The target is a bacterial anti-sigma factor antagonist, and the binder is a 119-residue nanobody.

Target sequence: MVQGFSASTTHLDNGIVAVHLHGYLDAYTAPQLDEMLGSLVEQGVTRVIMDCAELEYISSAGLGVFMAHLEPLRSAGGDLKICSLNERIATIMDMLGFQHIFHITEHPDQAYAAFMQHPDRQ

Starting nanobody: QVQLQESGGGLVQSGGSLRLSCAASRNIDEIFLWGWYRQAPGNQRELVASIFGTELIFYVDSVKGRFTISRDIAENTVYLQMNSLNPEDTAVYYCKGVTFEGYEADAYWGKGTQVTVSS

The site combines a largely hydrophobic helical surface, including target L63, M67, I92, M95, L96 and F98, with loops bearing target Y24 and Y57. Target residues are always labelled as such. All others belong to the nanobody, whose binding loops are CDR1 to CDR3 and whose numbering is sequential, not an antibody scheme.

Nothing here is measured in a lab: both the structures and the effect of each mutation are computed. Each step alters the working design, the best so far, and is compared with it.

Q: What does D106N in CDR3 do?

A: Predicted binding is about the same. Either side chain only grazes target M95, so the charge seems to matter little. D106 stays.

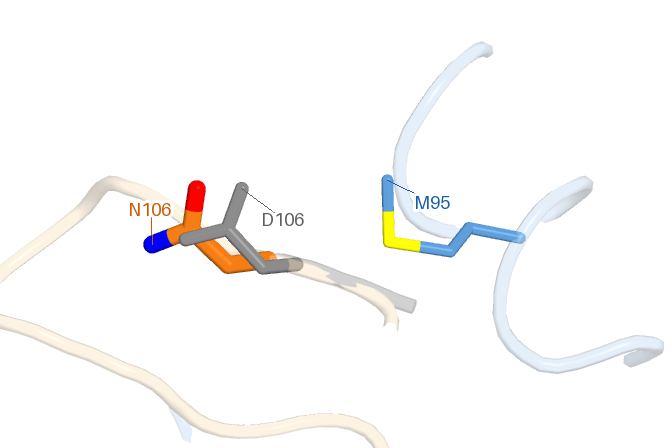
D106N beside target M95, with the old side chain gray, the new one orange and the target blue. Dashes in these pictures mark polar contacts in a single prediction; the text goes by what most predictions agree on, which may be fewer bonds.

Q: How does L33I in CDR1 fare?

A: The variant is predicted to bind more weakly, so L33 stays. Isoleucine keeps leucine's contact with target L96 and adds target F98, which leaves the loss unexplained.

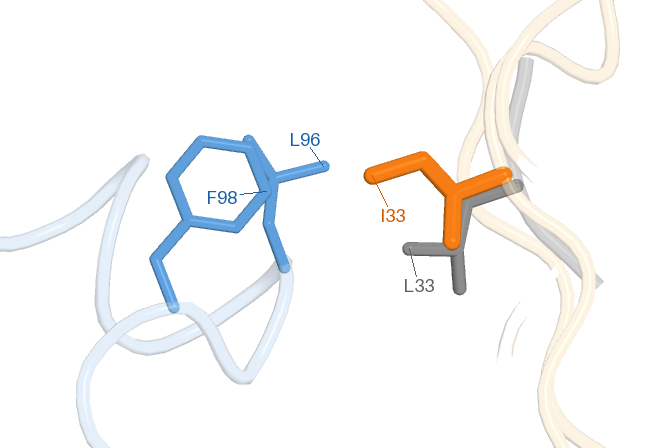
L33I with target L96 and F98.

Q: What about its neighbour, F32I?

A: This design is predicted to bind more tightly, and F32I is carried forward. Phenylalanine lies against target S60, M67 and L96, while isoleucine keeps only the serine. F52 in CDR2 trades target M67 for target S60 and L96, and V98 loses target M95. A smaller residue at 32 may let F52 settle better.

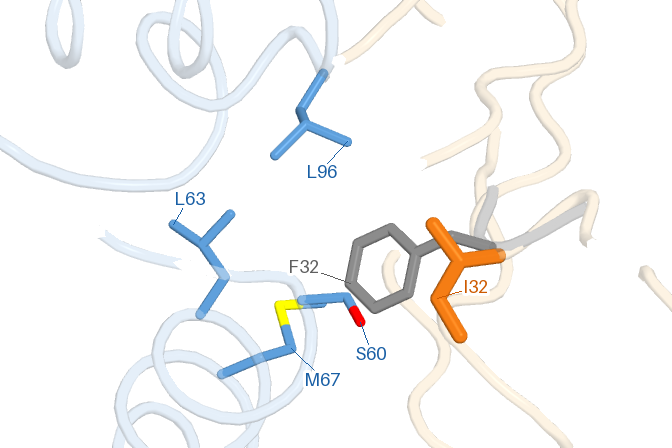
F32I with target S60, L63, M67 and L96.

Q: What follows from K96F at the base of CDR3?

A: It is predicted to bind far more weakly and is dropped. Lysine donates a hydrogen bond to the backbone of target M95, which a phenyl ring cannot do. That is a plausible cause, though the variant cannot be placed reliably on the target.

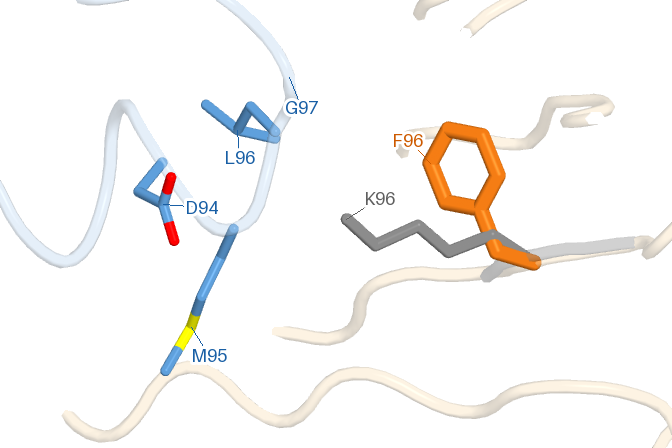
K96F laid onto the earlier design's pose, near target D94, M95, L96 and G97.

Q: What happens when CDR3 takes K96D, Y103I and D106E together?

A: The trio is predicted to bind far more weakly, and none is kept. D96 loses the bond to target M95, which E106, like the aspartate before it, only brushes. Y103 hydrogen-bonds to target D26 and covers target Y24 and Y57 to S59, whereas I103 meets target Y57 and R88. A new salt bridge from K64 to target E71 does not make up the difference. Losing K96 may again contribute, but the effects cannot be separated.

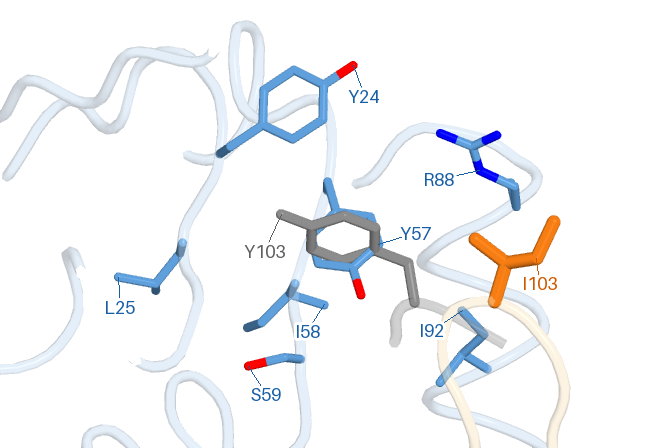
Y103I with target residues including Y24, Y57, S59 and R88.

Q: How does V98T in CDR3 compare?

A: Predicted binding hardly moves, and V98 remains. Threonine has nearly valine's shape, which probably explains why both rest against target L96.

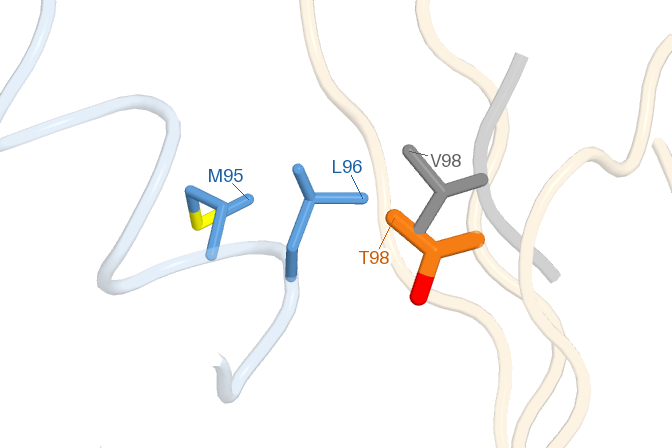
V98T with target M95 and L96.

Q: What does L56F do in CDR2?

A: With it, the nanobody is predicted to bind more tightly, so it joins the working design. Both residues touch target M67 and A68. The broader ring may cover this nonpolar stretch of helix better, although it gains no new partner.

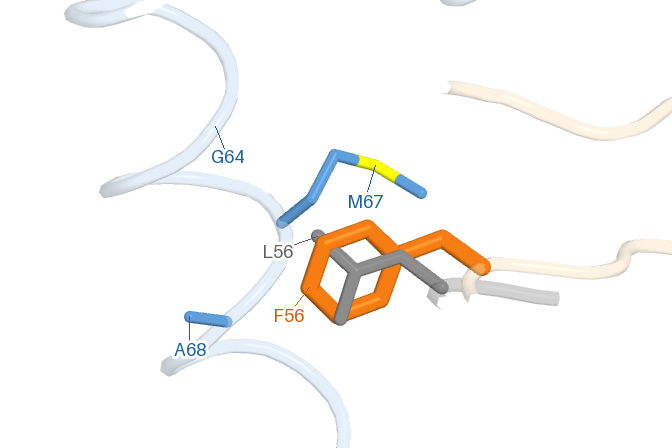
L56F with target G64, M67 and A68.

Q: What comes of combining F100E, Y103R and A105W in CDR3?

A: The combination is predicted to bind more tightly, and all three are adopted. F100 lies against target S59, S60, L63 and I92, while E100 hydrogen-bonds to the backbone and side chain of target S60. R103 keeps target Y24 and Y57 but bonds to target Q3 instead of D26.

Where A105 reaches only target I92, W105 also spans target S59, S60, M95 and L96 and hydrogen-bonds to target Y57. The salt bridge from E104 to target R88 is lost, as is A107's contact with target M95. Tryptophan may take over some of F100's packing while glutamate satisfies polar groups, but no single mutation can be credited.

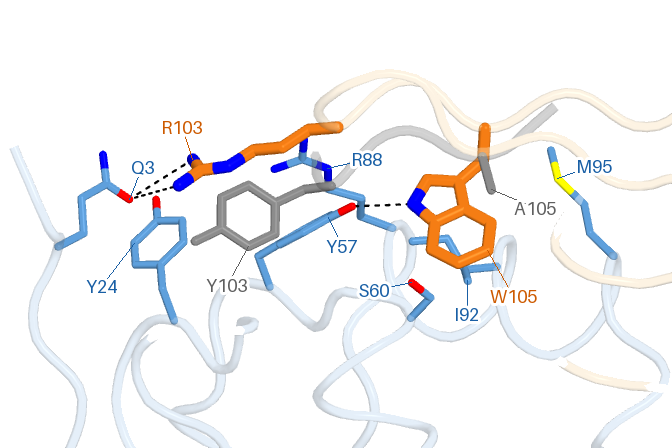
Y103R and A105W with target Q3, Y24, Y57, S60, R88, I92 and M95.

Q: What is the effect of I32T in CDR1?

A: There is little predicted change, so I32 stays. Both residues now only skim target S60 and L96, which may be why a polar group is tolerated.

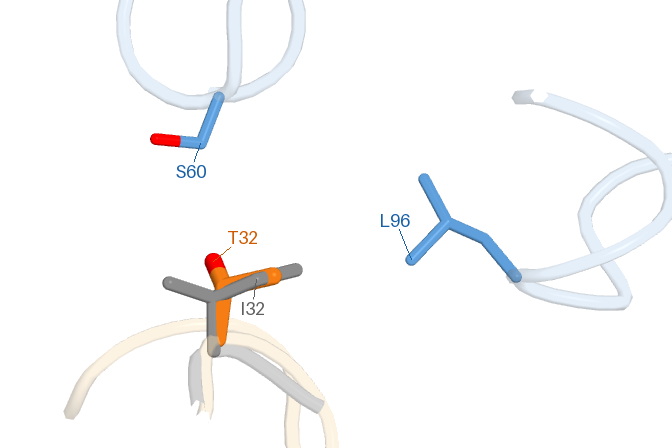
I32T with target S60 and L96.

Q: And G102F in CDR3?

A: Binding is predicted to be similar, and glycine is retained. It grazes target Y57, while the added ring finds no lasting partner.

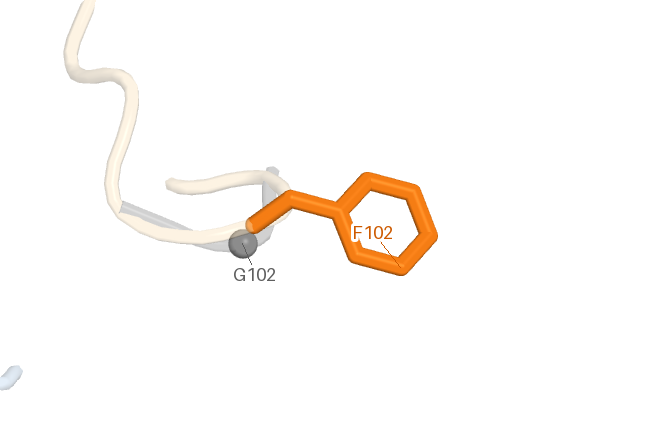
G102F, with no target residue close enough to draw.

Q: How does the design respond to R103N?

A: It is predicted to bind about as tightly, and R103 stays. Asparagine keeps target Y57 but gives up target Y24 and the bond to target Q3, suggesting that these add little.

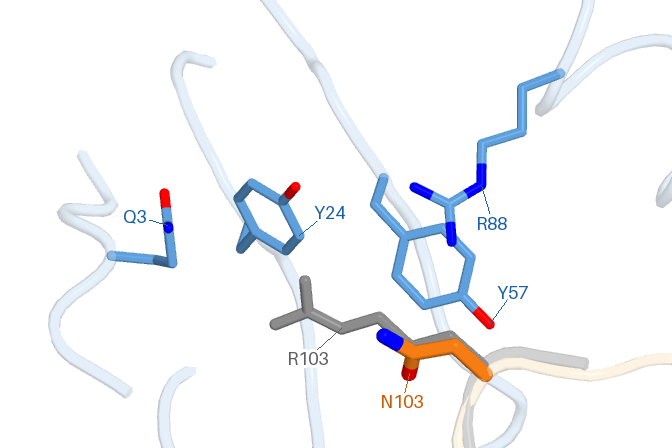
R103N with target Q3, Y24, Y57 and R88.

Q: What do F56W, E100T and R103P do together?

A: This variant is predicted to bind more weakly and is set aside. W56 still covers target M67 and A68, but T100 loses glutamate's bonds to target S60. P103 exchanges arginine's contacts for a backbone hydrogen bond to target R88, and W105 loses its bond to target Y57. The loss at position 100 is one possible cause.

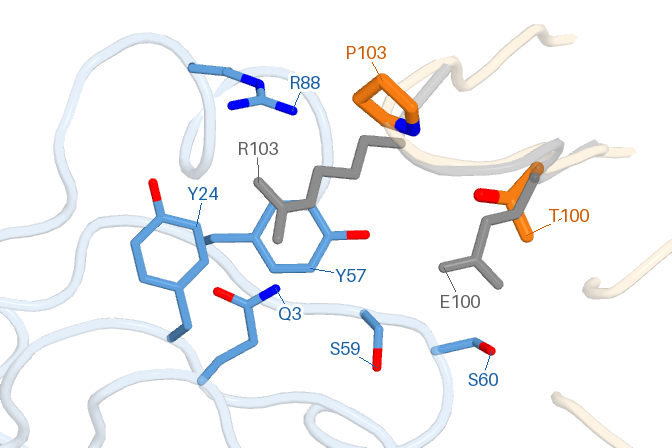
R103P and E100T with target Q3, Y24, Y57, S59, S60 and R88.

Q: What about F56I, E100P and R103K?

A: These give a design predicted to bind far more weakly, so none is kept. I56 holds target M67 and A68 and adds target G64, but neither P100 nor K103 makes a stable contact. W105 also loses target S59 and its bond to target Y57. Proline removes the bonds to target S60 and may distort CDR3, though its role is not isolated.

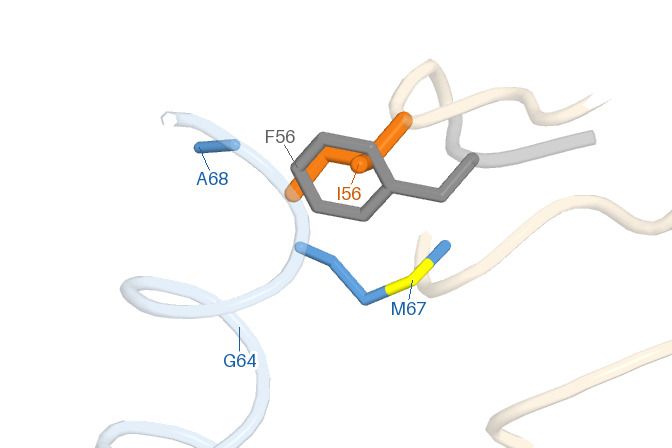
F56I with target G64, M67 and A68.

Q: What does D106T change?

A: Predicted binding stays level, and D106 remains. Like aspartate and asparagine, threonine only brushes target M95, as suits a peripheral position.

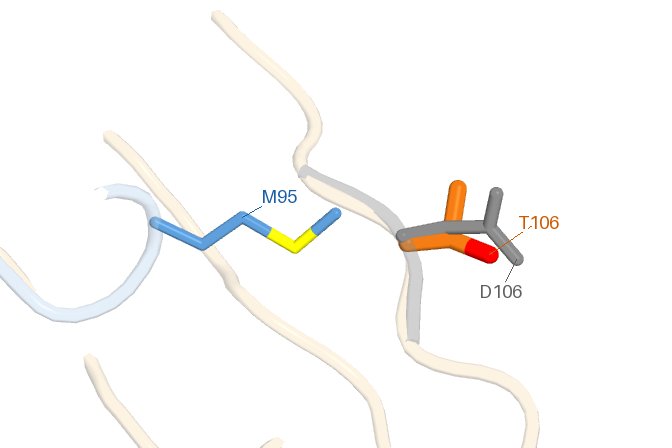
D106T beside target M95.

Q: How do F56Y, V98W and G102R fare as a set?

A: The set is predicted to bind far more weakly and is discarded. Y56 keeps target M67 and A68, W98 keeps target M95 and L96, and R102 has no stable partner. Elsewhere, packing is lost between F52 and target L96, E100 and target S60, and W105 and target M95. Bulky W98 may crowd its neighbours, but it is not tested alone.

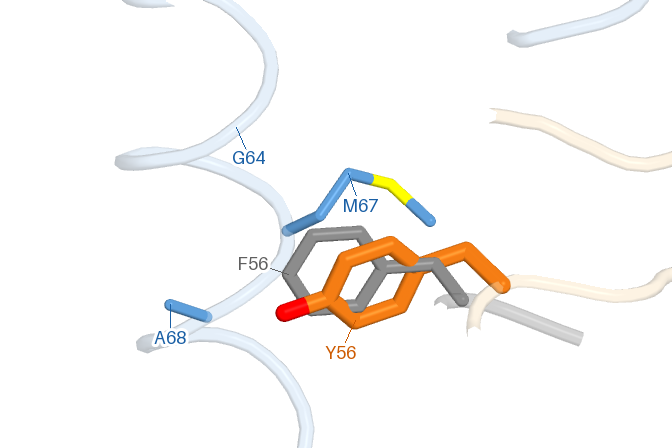
F56Y with target G64, M67 and A68.

Q: What happens with R103L?

A: The prediction is essentially unchanged, so R103 stays. Leucine, like asparagine, keeps only target Y57, so a positive charge seems dispensable here.

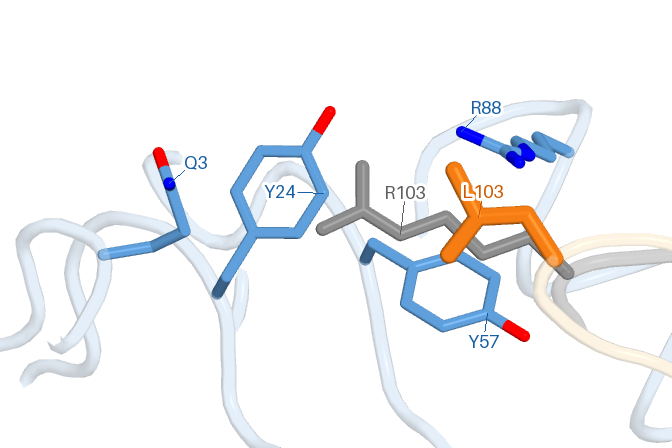
R103L with target Q3, Y24, Y57 and R88.

Q: What results from F56Y, I57P and W105F?

A: Predicted binding is comparable, and the working design stands. Y56 keeps target M67 and A68, and neither residue at 57 engages the target. F105 cannot form tryptophan's hydrogen bond but lies against target Y57, S59, I92 and M95, perhaps preserving enough packing. Tolerance of Y56 here points toward V98W or G102R in the earlier loss.

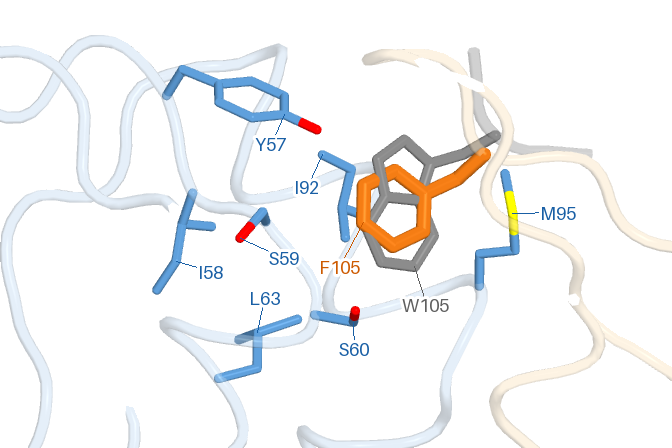
W105F with target residues including Y57, S59, I92 and M95.

Q: How do L33F, R103V and W105V compare?

A: They leave predicted binding about the same and are not adopted. F33 keeps target L96, while V103 touches target Y57 and bonds through its backbone to target R88. V105 retains only target I92. Either the other mutations compensate, or tryptophan matters less than its reach suggests.

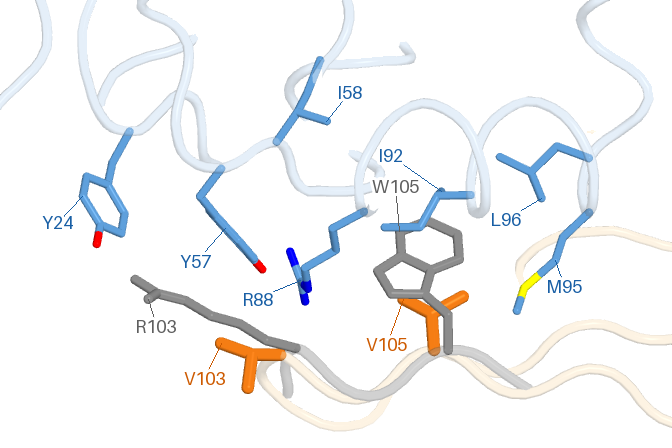
W105V and R103V with target residues including Y57, R88, I92 and M95.

The best design carries F32I, L56F, F100E, Y103R and A105W. It is predicted to bind far more tightly than the starting nanobody, with a confidently modelled interface.

Final sequence: QVQLQESGGGLVQSGGSLRLSCAASRNIDEIILWGWYRQAPGNQRELVASIFGTEFIFYVDSVKGRFTISRDIAENTVYLQMNSLNPEDTAVYYCKGVTEEGREWDAYWGKGTQVTVSS

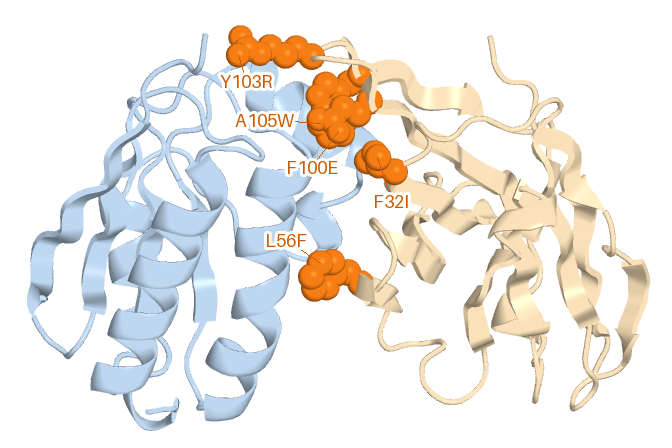
The whole final complex, with the target pale blue, the nanobody pale orange and side chains that differ from the start as orange spheres.

Against this target, the predictions favor hydrophobic cover for the helices: L33 and V98 on target L96, F52 across target L63, M67 and F98, and F58 on target I101. Single mutations support phenylalanine over leucine at 56, against target M67 and A68, and a smaller residue such as isoleucine or threonine at 32.

They also favor hydrogen bonds beside that packing, from lysine at 96 to the backbone of target M95 and from glutamate at 100 to target S60, although the evidence at 100 comes only from combined mutations. Tryptophan at 105 spans target S59 and S60 and the patch at target I92, M95 and L96, yet smaller hydrophobic residues are tolerated in combination. Position 103 accepts varied side chains that keep contact with target Y57, and 106 is permissive.

The predictions argue against replacing K96 or putting isoleucine at 33. Less certainly, they disfavor giving up the bonds from E100 or combining a bulky residue at 98 with arginine at 102.